# Reshaping a nanobody's third loop against a RelE toxin

The most distinctive feature of this site is an arginine on a target helix that meets the binder in two ways: through an acidic side chain and through the binder's backbone. The target is the RelE toxin of the RelE/RelB toxin-antitoxin system, from an unclassified Rhizobium. The binder is a nanobody. Structures and binding effects in this document are computed inferences, not laboratory observations.

Target sequence: MQTVIQTQTFLVQAKRCGLSDDELQDILAVIAADPEGGDLMPGTGGARKLRHAREGHGKRGGFRTIHYFGGGDIPVFALAIYGKNDKGNISKAEQNELARILPRLADAYRQRKTRA

Starting design: QVQLQESGGGLVQAGGSLTLSCAVSGLTSSNYLTGWFRQAPGKEREFVAAIDWKGGSTYYTDSVKGRFTISRDNAKNTVFLQMNSLKPEDTAVYYCAALPNGRSMLYYEEVLYDYWGQGTQVTVSS

Modelled complex:
Amino acid sequence: MQTVIQTQTFLVQAKRCGLSDDELQDILAVIAADPEGGDLMPGTGGARKLRHAREGHGKRGGFRTIHYFGGGDIPVFALAIYGKNDKGNISKAEQNELARILPRLADAYRQRKTRA
Amino acid sequence: QVQLQESGGGLVQAGGSLTLSCAVSGLTSSNYLTGWFRQAPGKEREFVAAIDWKGGSTYYTDSVKGRFTISRDNAKNTVFLQMNSLKPEDTAVYYCAALPNGRSMLYYEEVLYDYWGQGTQVTVSS
């Protein structure tokens, strides 16, 4: 089971989705238990999209998360969370930006460990 | 060579106002995402606000929403952060950052931005 770090983007978006603390913990536990789960976003080097059902809301109340699994030497990063009503499909431009930014995230975390 | 230069920082009493400016030079167009970040002593740098080049969409962290306004003057390649109703917890070094031609769902993340200013100190006394 891997450590999951929530990015600032994820924290802001989770608050805007109105998730309870329990709902958030459940989502993070799903990610932590299976970092390679979900749909791999091609060309990103490890970004994955998951759907999460929301109890009592049926087909329209679910959430989607994006997380990054870059290897066992770094934590998993929870990158984004949104509802169907808040955002549509991830655009190609957004996918390309993930490919660019994710190595920077990994490198920044590794550098903090070596330059403490 | 892209360069960002912040100005407008200073000392202000709680409830007061300041306007920060970020002059952007070295870009061939006004097509850039600009963000403001801040770092208080002993804390990690955090997102404050951003404005994109297409459509002028603005984004704010919750703690400043309704008090801070980001805007831009494309003719002068300058981005402004109007800070009203300042509180002691707003005390920080404020940095502007830019990403040419960028659009991203991760605009809160400092690693997205390619270019950074040197920062300007804002101190809010109680």

Numbering runs sequentially along each chain and follows no antibody scheme. The arginine is target Arg104. Binder Asp114 formed a salt bridge with it and with target Arg100, while the backbone of binder Val111 hydrogen-bonded to Arg104. Nearby, target Thr9, Leu79, Leu98 and Ile101 formed a largely nonpolar patch, bordered by the acidic Glu94 and Glu97. Most binder contacts came from the third variable loop, CDR3, where every substitution below falls. The framework added a salt bridge from Asp62 to target Lys15, a backbone hydrogen bond from Tyr60 to target Arg16, and Lys65, a like charge close to Arg16.

## Trial 1: M105Q

The parent sequence was the starting design. Its Met105, in CDR3, packed against target Lys87, Ile90 and Glu94. The substitution put a polar amide in place of that nonpolar side chain.

M105Q was predicted to be damaging, and the parent sequence stayed as it was. No reliable pose emerged, so Gln105's contacts cannot be described. A likely reason is that a polar side chain replaced the nonpolar surface of methionine.

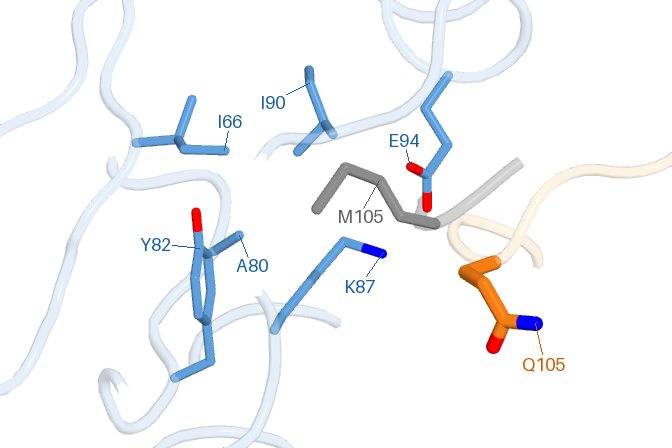
M105Q, with the old side chain in gray, the new one in orange and target residues in blue, including Lys87, Ile90 and Glu94. The close-ups each come from a single predicted structure, whose polar contacts are dashed; the text counts only contacts that most of the models share.

## Trial 2: R103N/M105R/E109T/V111E

In the parent sequence, Arg103 only grazed target Glu97, and Met105 packed as before. Glu109 hydrogen-bonded to target Thr7 and Thr9 and to the backbone of Gln8 and Thr9. Val111 packed on target Ile101, Arg104 and Leu105 and made its backbone hydrogen bond to Arg104.

The set was predicted to be damaging, so the parent sequence was kept. The model was too uncertain to assign new contacts. V111E may have cost nonpolar packing, but the four changes cannot be separated.

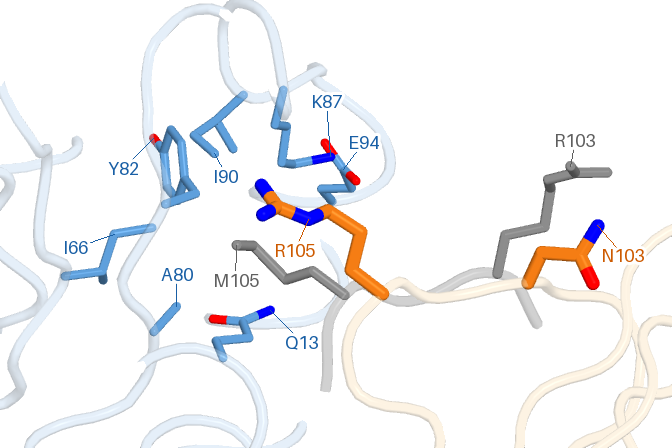
M105R and R103N laid onto the earlier design's pose, near target Lys87, Ile90 and Glu94.

## Trial 3: D114E

Asp114 held the salt bridge with target Arg100 and Arg104. Glutamate keeps the negative charge but has a longer side chain.

This single substitution was predicted to be damaging, and Asp114 remained in the parent sequence. No trustworthy placement of Glu114 was obtained. Since the charge was unchanged, the extra length is the likelier problem.

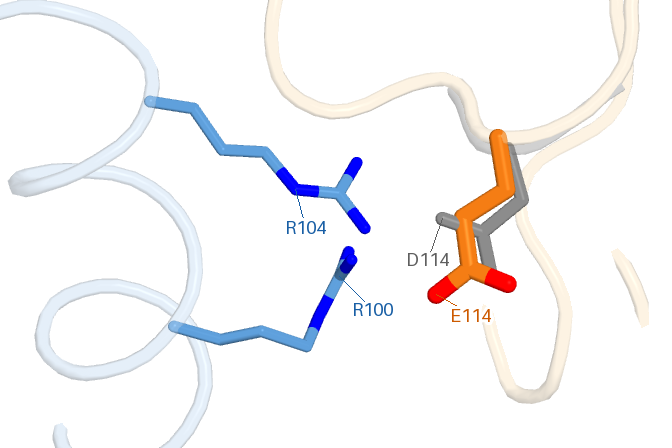
D114E laid onto the earlier design's pose, with target Arg100 and Arg104.

## Trial 4: L99R/S104T/L106Q/D114S

Leu99 lightly touched target Glu97 and Arg100, and Ser104 packed on Glu97. Leu106 sat on the nonpolar patch of Thr9, Leu79, Leu98 and Ile101. Asp114 carried the salt bridge to the two arginines.

Together these substitutions were predicted to be damaging, and none was carried forward. The new contacts could not be resolved. D114S removed the charge that paired with the arginines, a plausible contributor among four.

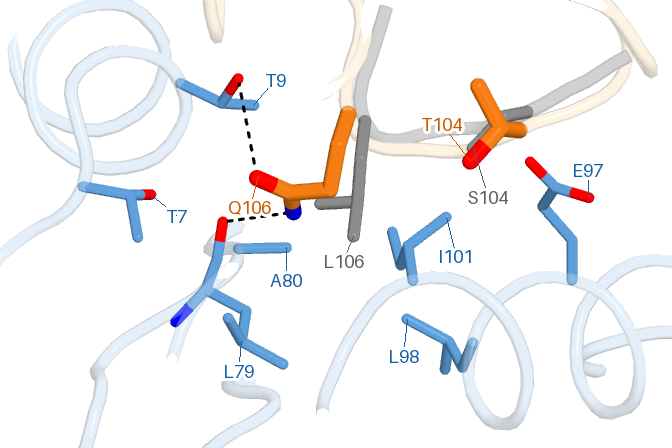
L106Q and S104T, with target Thr9, Leu79, Glu97, Leu98 and Ile101.

## Trial 5: M105L/E109D/L112M/Y113L

The parent sequence still had Met105 beside Lys87, Ile90 and Glu94, and Glu109 bonded around target Thr7 to Thr9. Leu112 made a backbone hydrogen bond to target Arg100 and packed on Ile101, while Tyr113 only brushed Arg104. Three of the replacements were close in character to the originals; Y113L removed an aromatic ring.

The combination was predicted to be damaging, and the parent sequence did not change. Without a dependable pose, the contacts do not explain why such modest changes did harm.

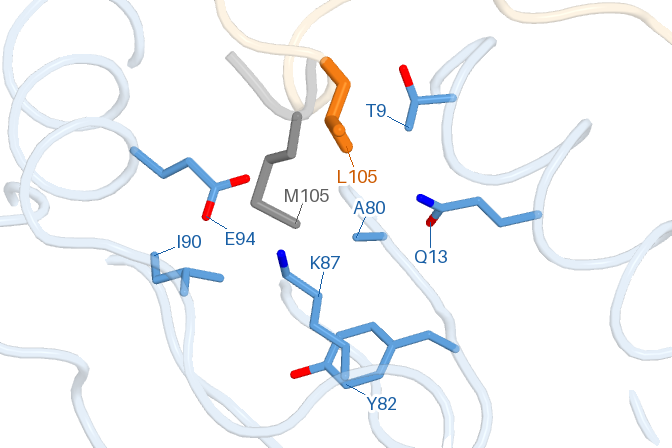
M105L, with target Thr9, Lys87, Ile90 and Glu94.

## Trial 6: L99Q/L106T/E109L

Here Leu99 made its marginal contact with Glu97 and Arg100, Leu106 covered the nonpolar patch, and Glu109 supplied the hydrogen bonds at Thr7, Gln8 and Thr9.

The trio was predicted to be damaging and was set aside. Its interface could not be placed with confidence. One likely factor is polarity: E109L cannot make the side-chain hydrogen bonds that glutamate made.

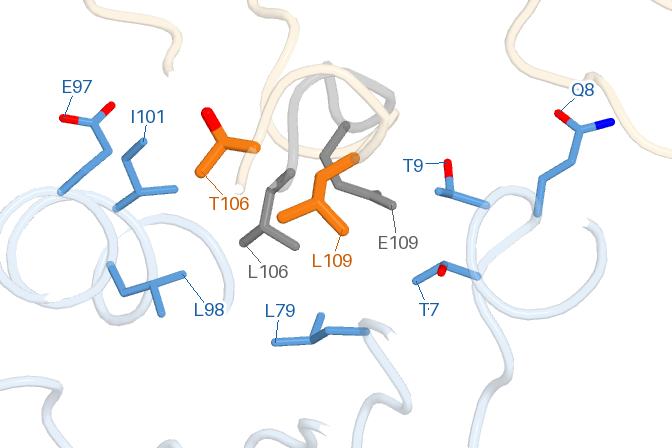
E109L and L106T, with target Thr7, Gln8, Thr9, Leu79 and Leu98.

## Trial 7: L106F

Leu106 packed on target Thr9, Leu79, Leu98 and Ile101. The lone substitution exchanged it for a larger, aromatic side chain.

L106F was predicted to be advantageous and became part of the parent sequence. Phe106 packed on the same four residues. Its greater nonpolar bulk probably filled this patch better than leucine did.

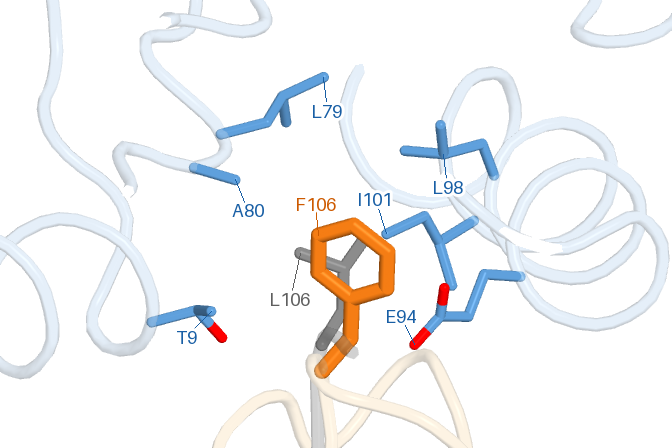
L106F, with target Thr9, Leu79, Leu98 and Ile101.

## Trial 8: L99Q/Y108W/E109S

In the new parent sequence, Leu99 was still marginal, at Glu97 and Arg100. Tyr108 packed on target Gln8 and Val12, and Glu109 kept its hydrogen bonds around Thr7 to Thr9.

This set was predicted to be strongly damaging; the parent sequence, with Phe106, stood. No new contacts could be read from the model. The larger tryptophan may not have fitted where tyrosine did, though the other two changes could also have contributed.

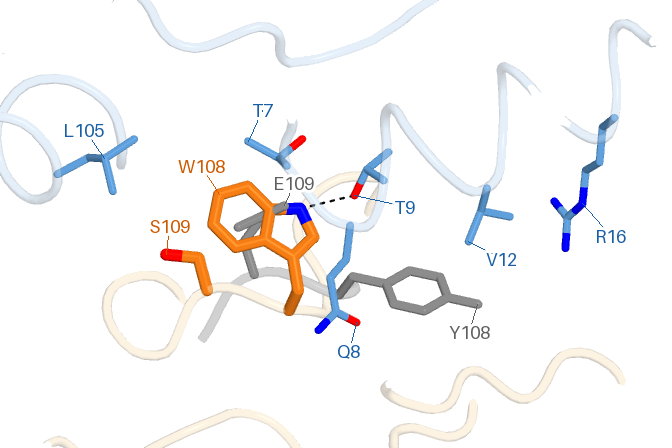
Y108W and E109S, with target Thr7, Gln8, Thr9, Val12 and Arg16.

## Trial 9: M105N/Y108S/V111E/L112D

Met105 now packed on Glu94 alone, and Tyr108 on Gln8 and Val12. Val111 packed on Ile101, Arg104 and Leu105 with its backbone bonded to Arg104. Leu112 made only light contact with Glu97, Arg100, Ile101 and Arg104.

A strongly damaging effect was predicted, and all four original residues were retained. The pose was not dependable. The likely reason is a broad loss of nonpolar surface, as each substitution introduced a smaller polar or a charged side chain.

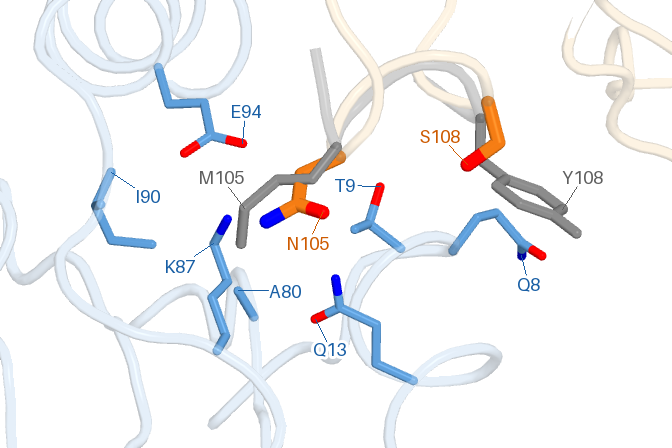
M105N and Y108S laid onto the earlier design's pose, with target Gln8, Thr9, Ile90 and Glu94.

## Trial 10: Y108N/V111G/L112F/Y113Q

The residues replaced were Tyr108, on Gln8 and Val12; Val111, beside Ile101, Arg104 and Leu105; Leu112, with its light contacts near Arg100; and Tyr113, which barely reached Arg104.

The group was predicted to be strongly damaging and left the parent sequence untouched. Its contacts remained unresolved. Y108N and V111G both removed side-chain bulk from packed positions, which may have contributed.

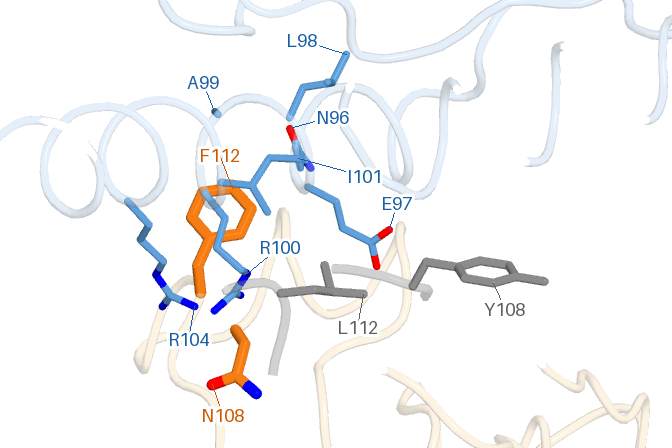
Y108N and L112F laid onto the earlier design's pose, with target Glu97, Arg100, Ile101 and Arg104.

## Trial 11: S104D/F106L/Y108F/E109N

Ser104 now hydrogen-bonded to target Glu97 through both backbone and side chain. Phe106 covered the nonpolar patch, Tyr108 packed on Gln8 and Val12, and Glu109 bonded near Thr9. F106L restored the starting residue at that position.

These substitutions were predicted to be strongly damaging, and Phe106 stayed in the parent sequence. Again no firm contacts were available. S104D placed a negative charge near the negative Glu97, a probable source of repulsion, though not an isolated one.

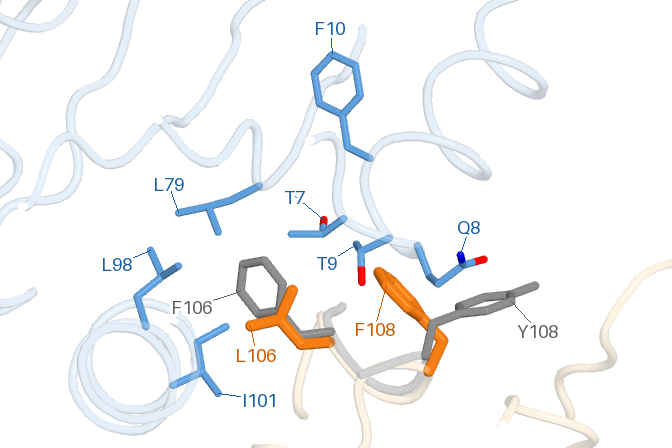
F106L and Y108F laid onto the earlier design's pose, with target Gln8, Thr9, Leu79, Leu98 and Ile101.

## Trial 12: S104K/F106I/E109L

The same parent residues were involved: Ser104 bonded to Glu97, Phe106 on the nonpolar patch, and Glu109 hydrogen-bonded to Thr7, Thr9 and the nearby backbone. Lysine offered Glu97 an opposite charge.

The prediction was nevertheless strongly damaging, and the parent sequence persisted. The new pose was too uncertain to interpret in detail. Loss of aromatic bulk at 106 and of hydrogen-bonding ability at 109 may have outweighed any charge attraction.

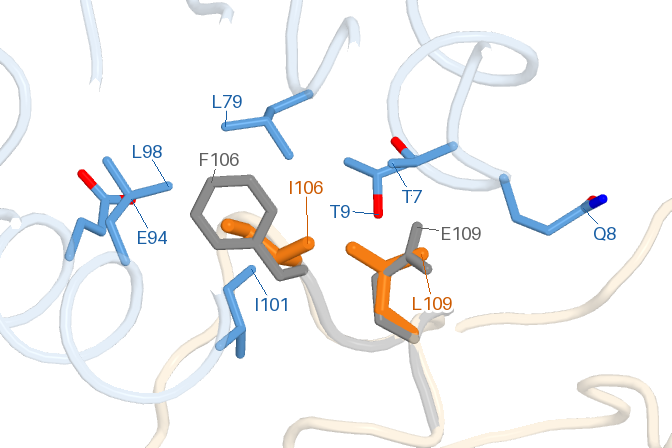
F106I and E109L laid onto the earlier design's pose, with target Thr7, Gln8, Thr9, Leu79 and Leu98.

## Trial 13: L99Y/M105L/L112A

Leu99 lightly touched Glu97 and Arg100, Met105 packed on Glu94, and Leu112 made slight contact with Glu97, Arg100, Ile101 and Arg104. The substitutions introduced an aromatic hydroxyl at 99, a different nonpolar shape at 105 and a much smaller side chain at 112.

The trio was predicted to be advantageous, and all three entered the parent sequence. Tyr99 packed on and hydrogen-bonded to target Arg100. Leu105 packed on Glu94 and made a backbone hydrogen bond to Glu97, while Ala112 made one to Arg100. Phe106 also gained packing on Glu97. Tyrosine's ability to combine packing with hydrogen bonding may have helped, but the benefit belongs to the set.

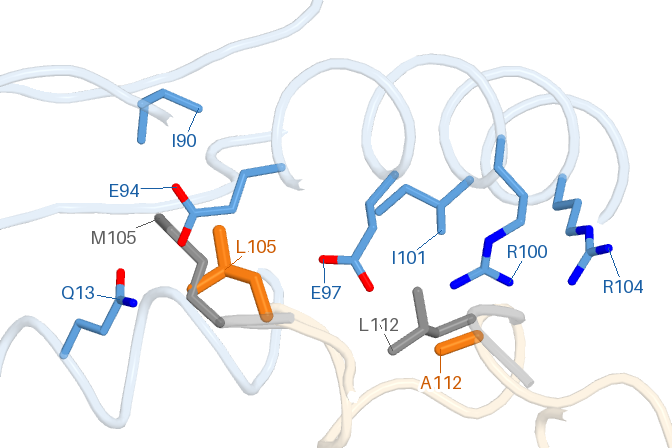
M105L and L112A, with target Ile90, Glu94, Glu97, Arg100 and Ile101.

## Trial 14: S104A/L105I/F106A/Y107G

In this parent sequence, Ser104 hydrogen-bonded to Glu97 and Leu105 packed on Glu94 with its backbone bonded to Glu97. Phe106 packed on Thr9, Glu97, Leu98 and Ile101, and Tyr107 just touched Arg16.

The set was predicted to be damaging, and the parent sequence was retained. Ile105 gained packing on Ile90 and Leu98 and a backbone hydrogen bond to Thr9, but Ala106 had only faint contacts, and Ala104 and Gly107 had no lasting ones. Tyr99 switched its hydrogen bond from Arg100 to Glu97, Arg103 packed on Ala93, Tyr108 lost Thr9, and Ala112 lost its bond to Arg100. The small alanine at 106 probably left the nonpolar patch poorly covered.

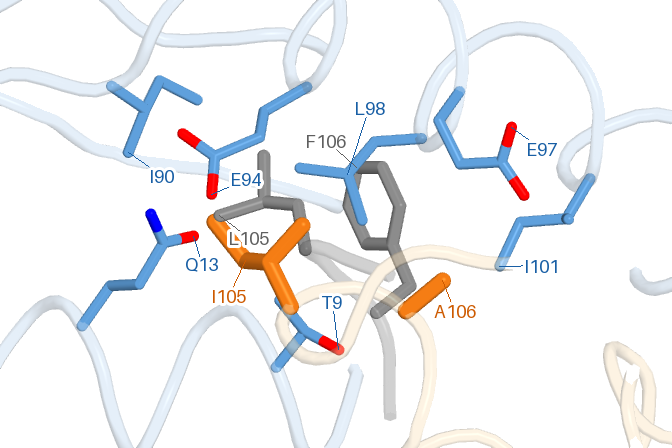
L105I and F106A, with target Thr9, Ile90, Glu94, Glu97, Leu98 and Ile101.

## Trial 15: R103T/Y107V/E109D/V111I

Arg103 barely met Glu97, and Tyr107 barely met Arg16. Glu109 packed on Thr7 and Gln8 and hydrogen-bonded to Thr9 and to the backbone of Gln8 and Thr9. Val111 packed on Arg104 and Leu105 and kept its backbone bond to Arg104.

This combination was predicted to be strongly advantageous, and all four substitutions joined the parent sequence. Thr103 packed on target Ala93, Glu94 and Glu97 and hydrogen-bonded to Glu97 through both side chain and backbone. Asp109 and Ile111 preserved the contacts of their predecessors; Val107 only skimmed Thr9. Tyr99 moved its hydrogen bond from Arg100 to Glu97, Pro100 gained a backbone bond to Arg100, and Ser104 lost its bond to Glu97. Lys65 again lay near the like-charged Arg16. The small, polar Thr103 may account for part of the gain, but no substitution was tested alone.

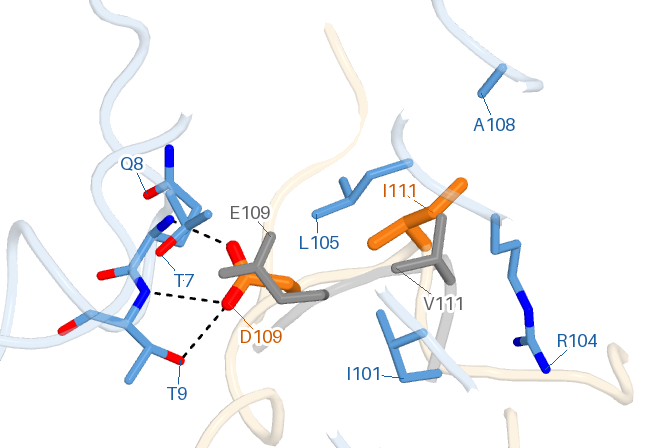
E109D and V111I, with target Thr7, Gln8, Thr9, Arg104 and Leu105.

## Trial 16: Y99I/L105G/F106L/Y108T

Tyr99 packed on and hydrogen-bonded to Glu97. Leu105 packed on Glu94 and Leu98 with a backbone bond to Thr9, and Phe106 packed on Leu79, Glu97, Leu98 and Ile101. Tyr108 packed on Gln8, Thr9 and Val12 and hydrogen-bonded to Arg16.

The group was predicted to be strongly damaging, so none of it was adopted. No reliable new interface was found. All four changes reduced side-chain size, and three removed an aromatic ring, so lost packing is the probable cause.

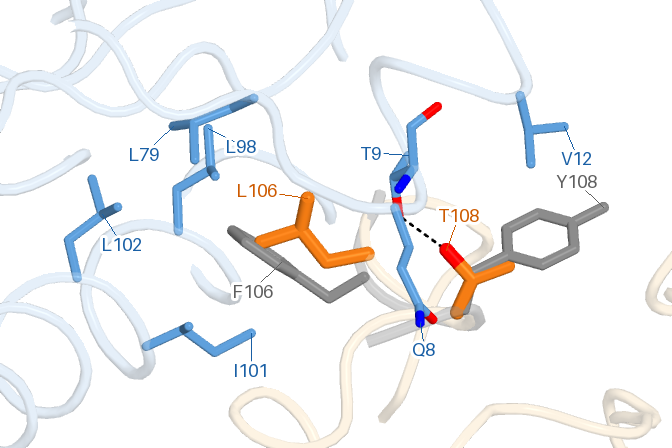
F106L and Y108T, with target Gln8, Thr9, Val12, Leu79, Leu98 and Ile101.

## The final design

The best design overall was the parent sequence established in trial 15. It carries L99Y/R103T/M105L/L106F/Y107V/E109D/V111I/L112A and was predicted to be far better than the starting design, with a confidently modelled interface.

Final design: QVQLQESGGGLVQAGGSLTLSCAVSGLTSSNYLTGWFRQAPGKEREFVAAIDWKGGSTYYTDSVKGRFTISRDNAKNTVFLQMNSLKPEDTAVYYCAAYPNGTSLFVYDEIAYDYWGQGTQVTVSS

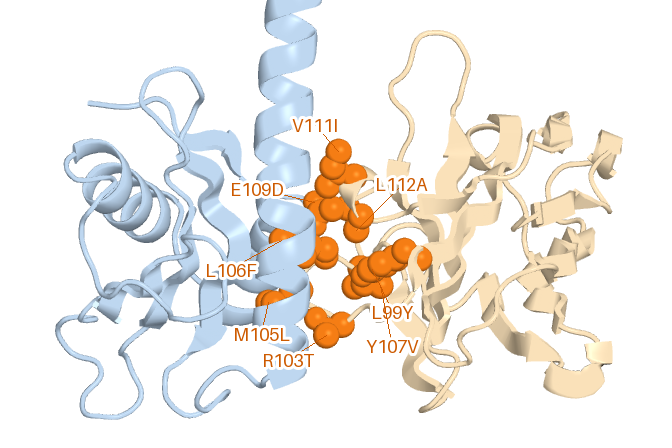
The whole final complex, with the target in pale blue, the binder in pale orange, and side chains that differ from the start as orange spheres.

## What this target wants from a binder

The predictions most clearly favor a large aromatic side chain at binder position 106, over target Leu79, Leu98 and Ile101. Phenylalanine improved on leucine when tested alone, and every set that replaced it did worse. Position 105 favors a nonpolar residue: glutamine was damaging by itself, while leucine succeeded only as part of a set and had failed in an earlier one.

At position 114, the predictions favor aspartate facing target Arg104. Glutamate alone was damaging, so matching the charge is not enough. Position 109 favors a short acidic side chain that hydrogen-bonds around Gln8 and Thr9. Glutamate also made these bonds, and aspartate appeared in both a losing and a winning set, so its advantage is unproven.

Tyrosine is the safest choice at 108, beside Gln8, Val12 and Arg16, since every set that replaced it was strongly damaging. Position 111 favors valine or isoleucine next to Arg104 and Leu105; sets with glutamate or glycine there failed. Around Glu97 and Arg100, Tyr99, Thr103 and the small Ala112 all arrived in winning combinations, so their separate worth remains open. Serine is best left at 104, although its bond to Glu97 disappeared in the final model.

Asp62, which pairs with Lys15, is worth keeping, though it was never varied. Lys65 sits near the like-charged Arg16 and is an untested point for improvement. What the predictions advise against is polar or shrunken side chains at 105 and 106, loss of the acid at 114, and changing several contact residues at once when the aim is to learn which one matters.